# Substitutions in a helical minibinder against a DUF7673 protein

The starting design was a helical minibinder of 94 residues, modelled against a DUF7673 domain-containing protein from Gammaproteobacteria.

Target sequence: MKNYQYEDINLAEMFKKPVPPTDKEIAALRQLIVIAKSDTSQSSKVADFLLSWWNAEECGGFDMRNIWGVDRRIADDMVTVFGLVRRVHLDPLDIDPTFNADFKEIIRYWRPNLRPNR

Starting design: SQEKVRDFAFDQYERLKALSPEERDRAQDELAEAFLEQYKSGGAAGAPTPSNPFAGFSLEELEDLILYFYHIMPDLHLKILRAIRAYKREAALQ

Predicted structure:
């Protein structure tokens, strides 16, 4: 008969909007964006992390072990941002439209062989 | 209304779970495309049809559907969000 899937769906939870991004989460995201615009090997790993969220199909994924190759404060920001993504189901453009320009710059620098997004 | 959105979401869930995995994936792709078209219209009024099942849903109702789909059809939820994001990226490039 029915499978184990949604036998105890909580209607209040289904219509509960997630808490908006917090100031701490936004600050972590902004710090990562700034780092990704630099030209270091850690910046390359941060760019991979951000672009895997932005557009993994075009920009590639993130090698999880690269979190070991960044400063601890950067790794903590990655964890904070991943928690944000898990919770709100938003893309960076949905969070702040001005991030569009930041991500275009990151792509231009770290993915120079891509055609401009249409 | 919330009851309209809930009933629609579960009707789609019941219809899709009877399909093979390949048929379900294609049906979800079609639903995501139809969702995007209603989203692009700004929530235009109209009557639903098999090819345009979201016709008549307002933007607020479409947002509520996204929440329901997350809980019962997460694959469709993701397809919808990807379609909306791709559309927004293209619009931002213009």
């Amino acid at each position: 008969m029915k499978n184990y899937q949604y036998e105890d769906i909580n209607l209040a939870e289904m219509f509960k909007k997630p808490v908006p991004p917090t100031d701490k989460e936004i600050a972590a995201l902004r710090q990562l964006i700034v780092i990704a615009k630099s030209d270091t090997s850690q910046s390359s790993k941060v760019a991979d992390f951000l672009l895997s969220w932005w557009n993994a199909e075009e920009c590639g994924g993130f090698d999880m072990r690269n979190i070991w190759g960044v400063d601890r404060r950067i790794a903590d920001d990655m964890v904070t941002v991943f928690g944000l993504v898990r919770r709100v189901h938003l893309d960076p453009l949905d969070i702040d439209p001005t991030f569009n320009a930041d991500f275009k710059e990151i792509i231009r620098y770290w993915r120079p062989n891509l055609r401009p997004n249409r | 209304s919330q009851e309209k959105v809930r009933d629609f979401a579960f009707d789609q869930y019941e219809r899709l779970k009877a399909l093979s995995p390949e048929e379900r994936d294609r049906a979800q792709d079609e639903l995501a495309e139809a969702f995007l078209e209603q989203y692009k219209s700004g929530g235009a009024a109209g009557a639903p049809t098999p090819s345009n099942p979201f016709a008549g849903f307002s933007l607020e109702e479409l947002e509520d559907l996204i929440l329901y789909f997350y809980h019962i059809m997460p694959d469709l939820h993701l397809k919808i969000l990807r379609a909306i994001r791709a559309y927004k990226r293209e619009a931002a490039l213009q």

The binder's first and third helices gathered around a hydrophobic pair on the target, Met14 and Phe15. Binder Tyr70 and His77 met the target's His89, and the fourth helix continued past target Trp54, Asp91 and Asp94. All structures here were computed rather than measured, and each substitution's effect was inferred from how a structure prediction model scored the interface. Every trial began from the working design, the best sequence up to that point.

## Q2M

The first trial replaced Gln2, which rested against the target's Phe15, with methionine. The score was essentially unmoved, and the starting sequence remained the working design. Methionine reached target Leu11 as well as Phe15, and binder Val5 and Arg6 joined the same patch, but this extra packing apparently added little.

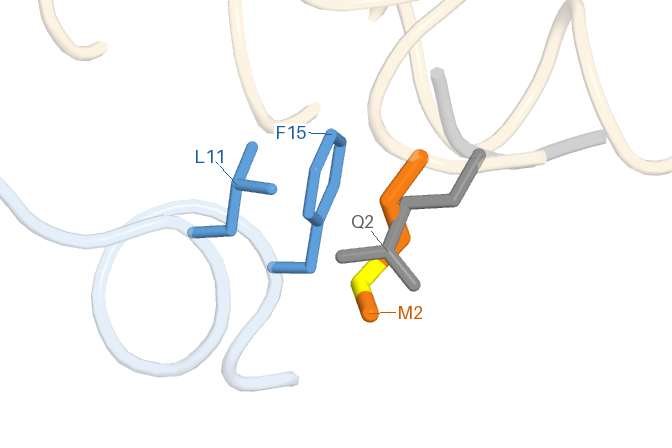
Q2M, with the old side chain in gray, the new one in orange, and target Leu11 and Phe15 in blue. The close-ups each come from a single predicted structure, whose polar contacts are dashed; some don't hold up in repeat predictions, and the text doesn't count them.

## Y68V

In the third helix, Tyr68 lay against the target's Met14 and Phe15. Changing it to valine was predicted to improve binding greatly, and the substitution was carried forward. Valine kept both partners, while binder Val5 gained contact with Phe15. A likely reading is that the bulky, polar-tipped ring fitted poorly, and a compact aliphatic group let the helices settle around the hydrophobic pair.

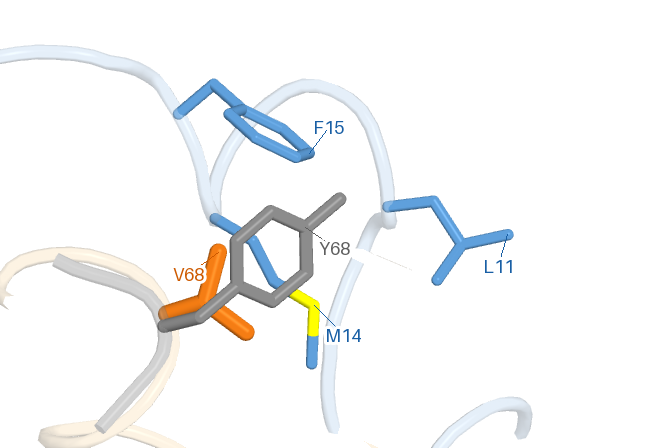
Y68V beside target Leu11, Met14 and Phe15.

## V5L + H71S

Next, Val5, touching target Phe15, became leucine, and His71, touching target Met14, became serine. The pair came out level with the working design and was set aside. Each new residue kept its predecessor's partner, and binder Arg6 picked up Met14. These positions seemed to tolerate size changes, although opposing effects could have cancelled.

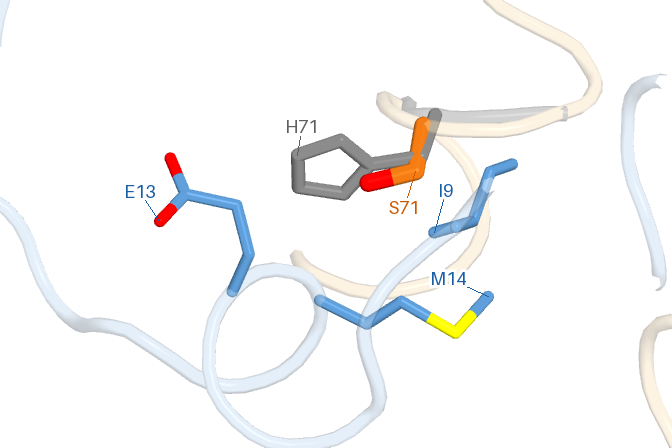
H71S with target Ile9, Glu13 and Met14.

## L67F

Leu67 sat in the third helix against target Phe15 and Lys17. Phenylalanine in its place made no real difference to the prediction, so leucine stayed. The ring met target Pro18 and His89 instead, and binder Arg85 gained a hydrogen bond to the His89 backbone and a salt bridge with target Asp94. One set of contacts may simply have paid for the other.

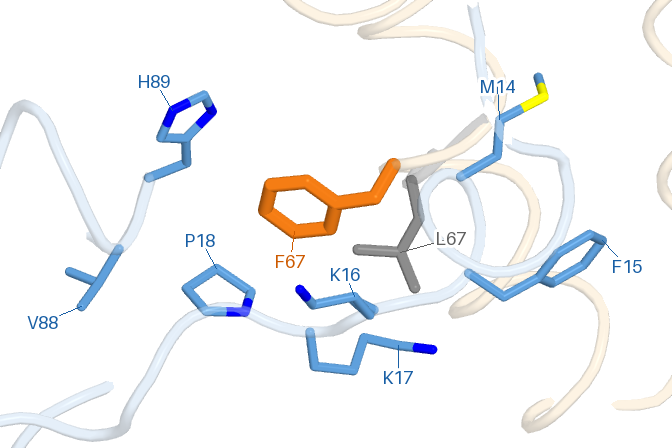
L67F among target Phe15, Lys17, Pro18 and His89.

## D7G

Asp7, in the first helix, had no lasting contact with the target and was changed to glycine. Predicted binding was about the same, and aspartate was retained. Glycine found no partner either, as would suit a position outside the interface.

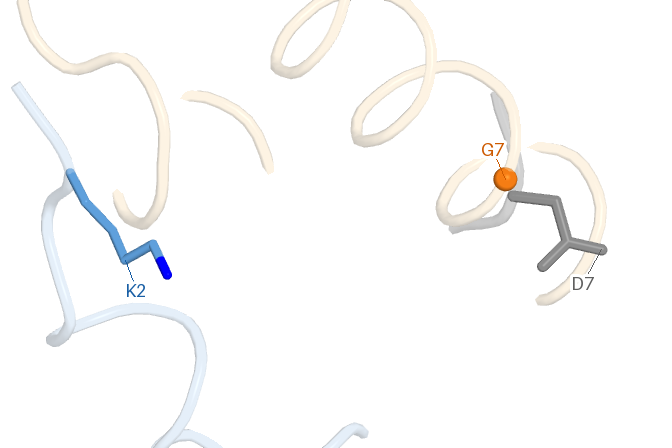
D7G shown with target Lys2.

## Y70V + I72E

This trial altered the third helix twice: valine replaced Tyr70, which leaned on target His89, and glutamate replaced Ile72, which only grazed target Met14. The variant was inferior by the score and was dropped.

Val70 hardly reached His89, while Glu72 lay against the target's Tyr6. Target Met14 gained contacts with binder Arg6 and His71 but lost binder Phe10. Removing an aromatic partner from His89 could have been costly, as could bringing a charge near hydrophobic surface; the trial did not separate the two.

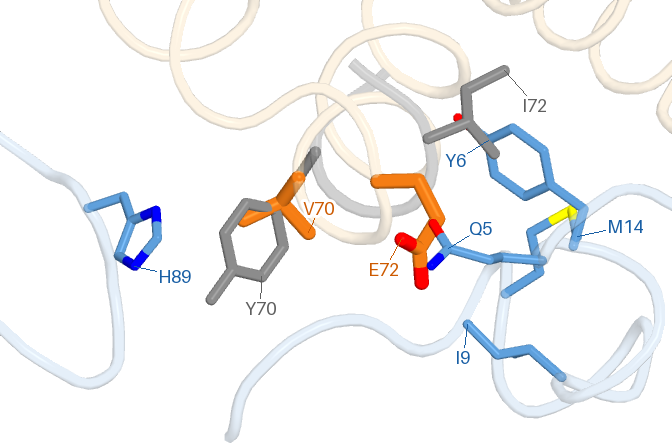
Y70V + I72E with target Tyr6, Ile9, Met14 and His89.

## E90Q

Near the end of the fourth helix, Glu90 formed a salt bridge with target Arg118. Its neutral counterpart, glutamine, scored about equally and was not adopted. Gln90 only brushed the arginine, suggesting that the bridge contributed little.

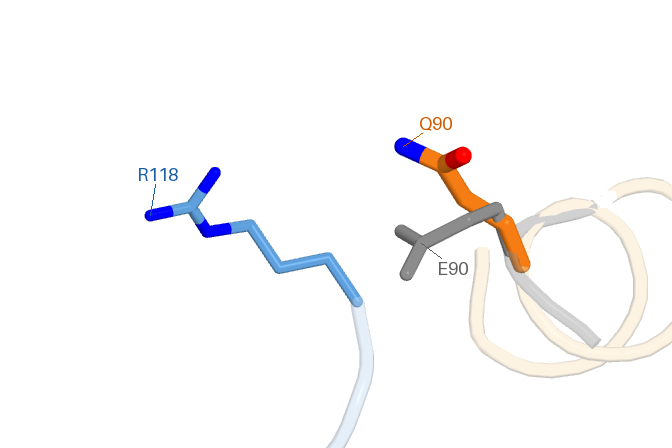
E90Q near target Arg118.

## V68I + R85H

Val68, against target Met14 and Phe15, was enlarged to isoleucine, while Arg85, salt-bridged to target Asp91, became histidine. Together they came out ahead in the prediction, and both entered the working design.

Ile68 held the same hydrophobic partners, and His85 hydrogen-bonded to target Asp91 and Asp94. Isoleucine's additional carbon may have filled space more snugly, or a shorter residue may have suited position 85. Neither substitution could take the credit alone.

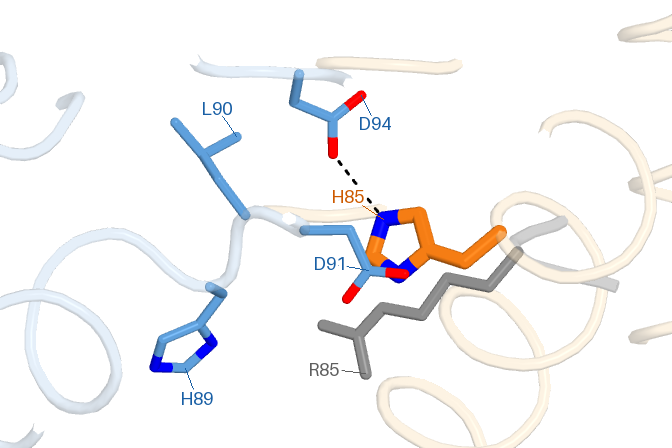
R85H facing target His89, Leu90, Asp91 and Asp94.

## H85G

His85, with its hydrogen bonds to target Asp91 and Asp94, was then reduced to glycine. This variant was superior by the score and became the working design.

Gly85 made only glancing contact with Asp91, and binder Tyr13 lost its contact with target Tyr6, so the contacts did not explain the gain. Perhaps a side chain here crowded the fourth helix against the target, or its polar bonds failed to repay the cost of shedding water.

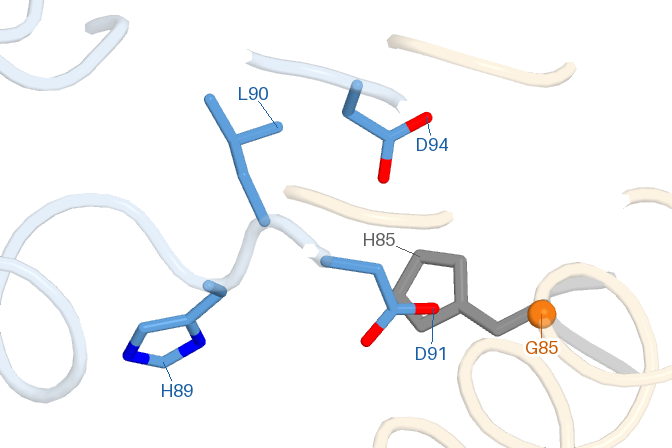
H85G opposite target His89, Leu90, Asp91 and Asp94.

## R6I + L81F

Arg6, lying against target Leu11, became isoleucine, and Leu81, at the fringe of target His89 and Asp91, became phenylalanine. The combination fell far behind in the prediction and was discarded.

Ile6 touched target Met1, Leu11 and Phe15, and Phe81 met His89. The first helix also gained polar links to target Met1 and Lys2, but binder Val5 lost Phe15. Either substitution might have shifted the binder's seating, at a cost the added contacts did not offset.

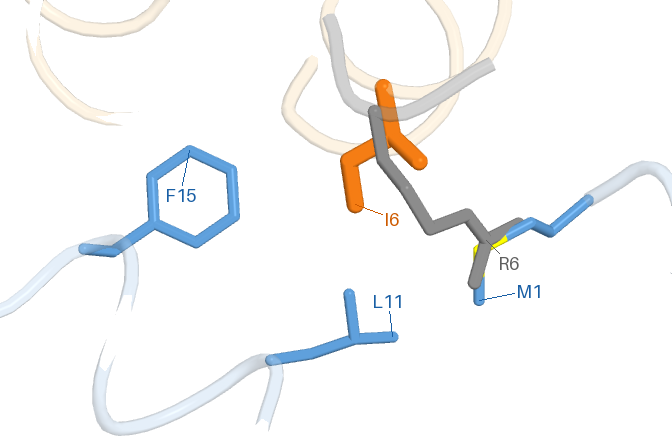
R6I alongside target Met1, Leu11 and Phe15.

## E90L

Glu90, still paired with target Arg118, was now exchanged for leucine. The prediction barely shifted, and the working design stood. Leucine made no persistent target contact, again suggesting that the salt bridge was dispensable.

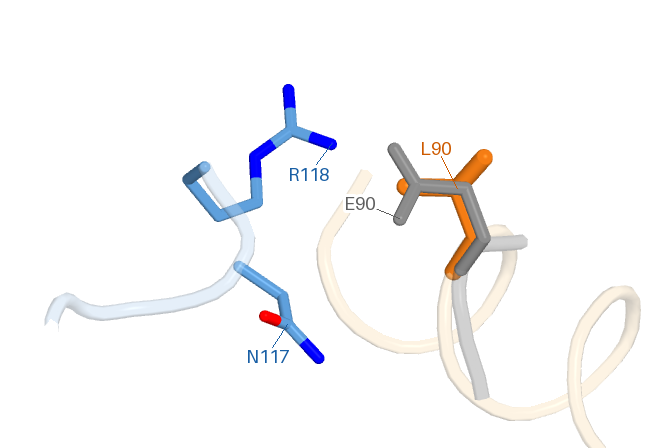
E90L with target Asn117 and Arg118.

## E90K

Lysine then replaced the same glutamate, reversing the charge that faced target Arg118. The result was a near tie, so Glu90 remained. Lys90 had no stable partner; presumably its flexible chain could turn toward solvent and escape repulsion.

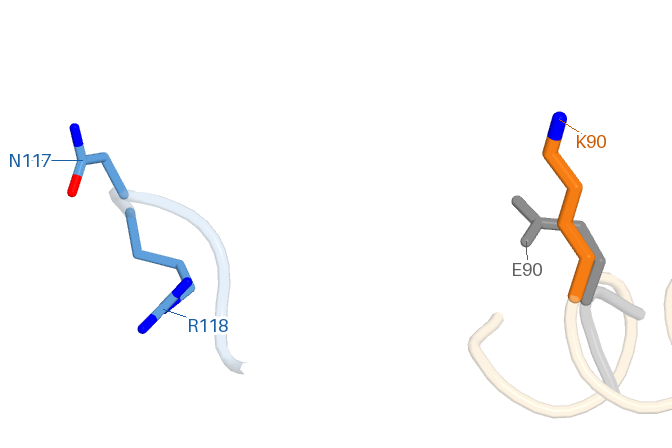
E90K with target Asn117 and Arg118.

## H77K

His77, in the fourth helix, both packed against and hydrogen-bonded to target His89. Substituting lysine was predicted to impair binding severely, and histidine was kept.

Lys77 still made a hydrogen bond to His89, but the packing disappeared, and a new salt bridge between binder Asp11 and target Lys2 did not compensate. The likely lesson was that the ring's flat shape mattered, beyond its ability to form a hydrogen bond.

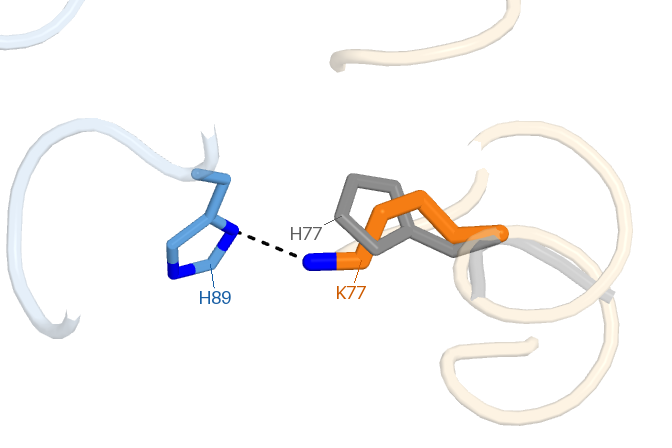
H77K next to target His89.

## L67P

Leu67, the neighbour of target Phe15 and Lys17, was this time changed to proline. By the score the variant was far inferior, and it went no further. Pro67 lost both partners and scarcely touched target Met14. Since phenylalanine had been tolerated, the probable causes were lost hydrophobic reach and distortion of the third helix, as proline lacks the backbone amide hydrogen that helices use.

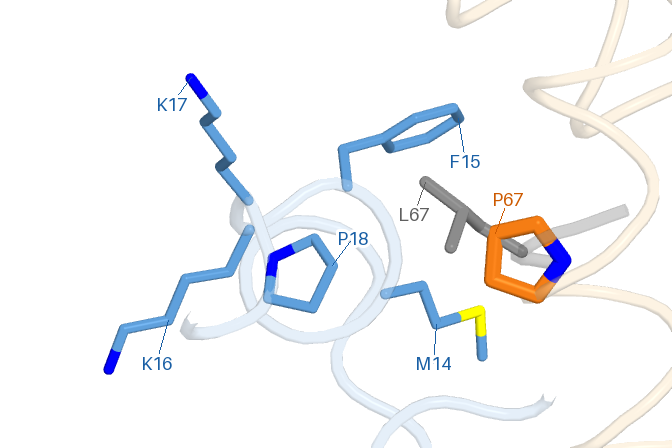
L67P beside the target stretch from Met14 to Pro18.

## R6Y

Tyrosine took the place of Arg6, which touched target Leu11. It came out neither ahead nor behind, and arginine stayed. The new ring contacted target Met1, Tyr4 and Leu11, while binder Tyr13 and Ile72 met the target's own Tyr6. More packing around the target's amino terminus apparently brought little benefit.

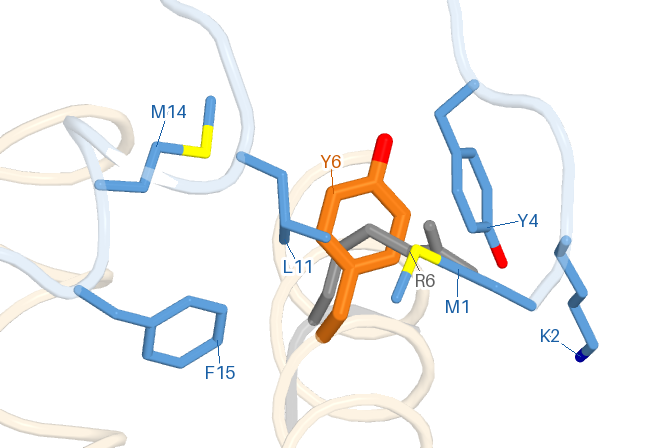
R6Y among target Met1, Tyr4, Leu11 and Phe15.

## R89N

Arg89, in the fourth helix, lay along target Trp54 and Asn55 and hydrogen-bonded to the Trp54 backbone. With asparagine there, the design came out behind in the prediction and was not kept. Asn89 preserved both interactions with Trp54 but missed Asn55, and binder Leu93 lost target Asn117. A short polar side chain seemed unable to replace arginine's reach.

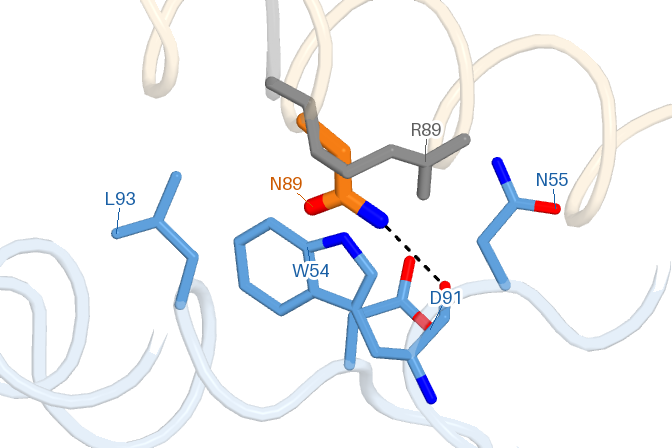
R89N with target Trp54, Asn55, Asp91 and Leu93.

## D64W

Asp64, in the third helix, bordered target Phe15 and was replaced by tryptophan. Predicted binding held steady, leaving the working design unchanged. Trp64 also touched Phe15, as did binder Arg6, while binder Leu67 lost target Lys17. That such different residues scored alike suggested a roomy edge of the interface.

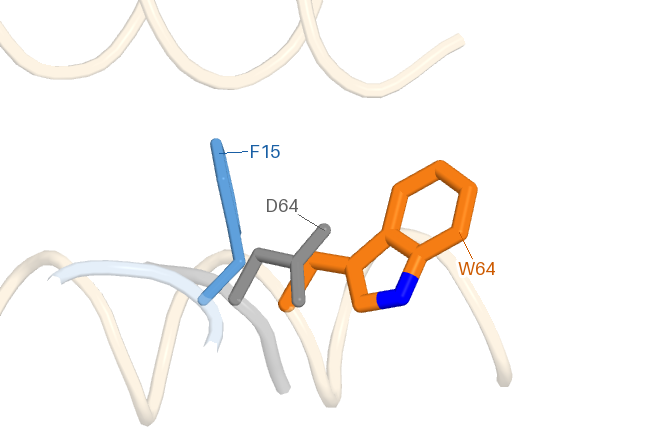
D64W beside target Phe15.

## R89M

Arg89, with its hold on target Trp54 and Asn55, was next changed to methionine. This was predicted to impair binding, so arginine remained. Methionine reached both residues but could not donate the hydrogen bond. Binder Leu93 also traded target Asn117 for Ile107, and binder Leu67 lost target Lys17. Read alongside asparagine, this implied that the site favored length and hydrogen bonding together.

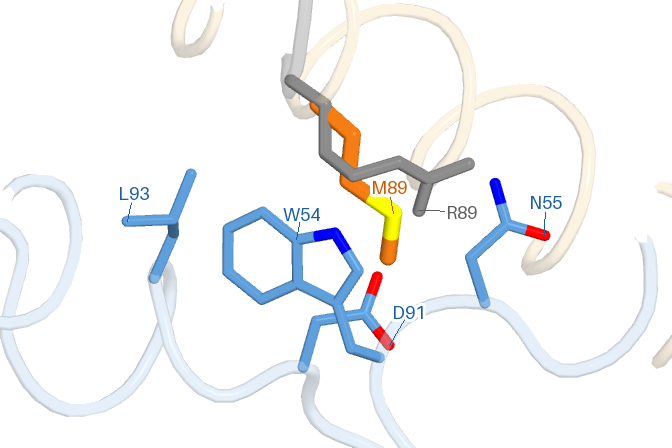
R89M with target Trp54, Asn55, Asp91 and Leu93.

## I68V + R89V

Valine replaced both Ile68, against target Met14 and Phe15, and Arg89, against target Trp54 and Asn55. The pair came out far behind in the prediction, and neither was retained.

Val68 kept its partners, whereas Val89 touched only Trp54, without the hydrogen bond, and binder Leu67 lost target Lys17. Losing both reach and polarity at position 89 plausibly hurt, though the smaller residue at 68 may have contributed.

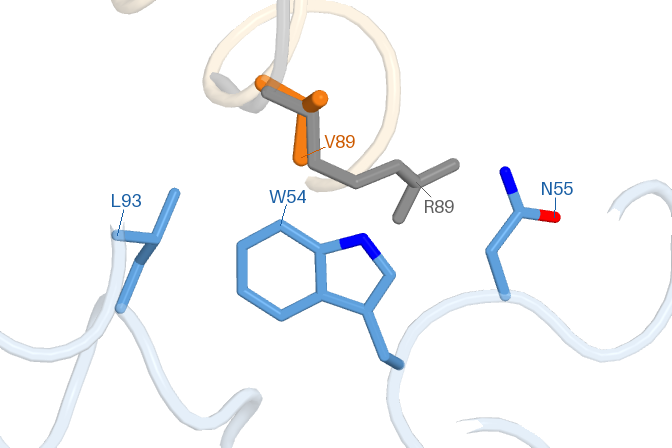
R89V with target Trp54, Asn55 and Leu93.

## Y68I + R85G

The best design of the series was the one that emerged from the H85G trial.

Final design: SQEKVRDFAFDQYERLKALSPEERDRAQDELAEAFLEQYKSGGAAGAPTPSNPFAGFSLEELEDLILIFYHIMPDLHLKILRAIGAYKREAALQ

It differed from the start by Y68I + R85G, was far superior by the score, and had a confidently predicted interface.

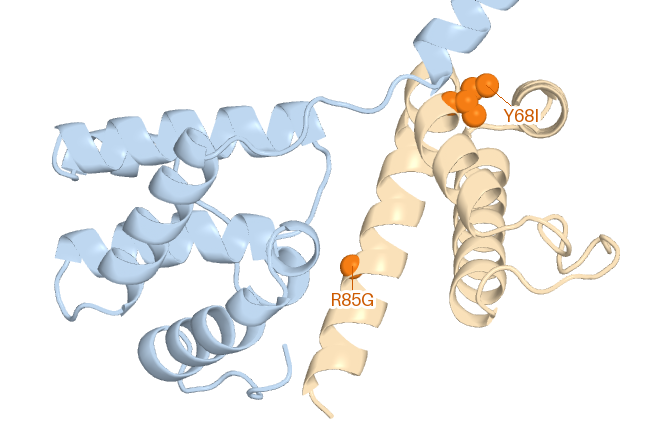
The whole final complex, with the target in pale blue, the binder in pale orange and the changes Y68I + R85G marked by orange spheres.

## What the predictions favored

At the target's Met14 and Phe15, the predictions favored a compact aliphatic residue at binder position 68. Valine was far ahead of tyrosine, and isoleucine was possibly better still, though it was never tested alone. Beside it, position 67 accepted leucine or phenylalanine, but not proline.

At target His89, they favored a ring that could both pack and hydrogen-bond, supplied by binder His77. Binder Tyr70 may have helped, but was changed only in a pair. At target Trp54 and Asn55, they favored the long hydrogen-bond donor Arg89 over asparagine or methionine. Opposite target Asp91, the best design had no side chain at binder position 85, where glycine outranked histidine despite making fewer contacts.

Single substitutions at binder positions 2, 6, 7, 64 and 90 made little difference, even when they added packing or removed a salt bridge. The changes to avoid, by these predictions, were tyrosine at 68, proline at 67, lysine at 77, shorter or nonpolar residues at 89, and the combinations Y70V + I72E and R6I + L81F.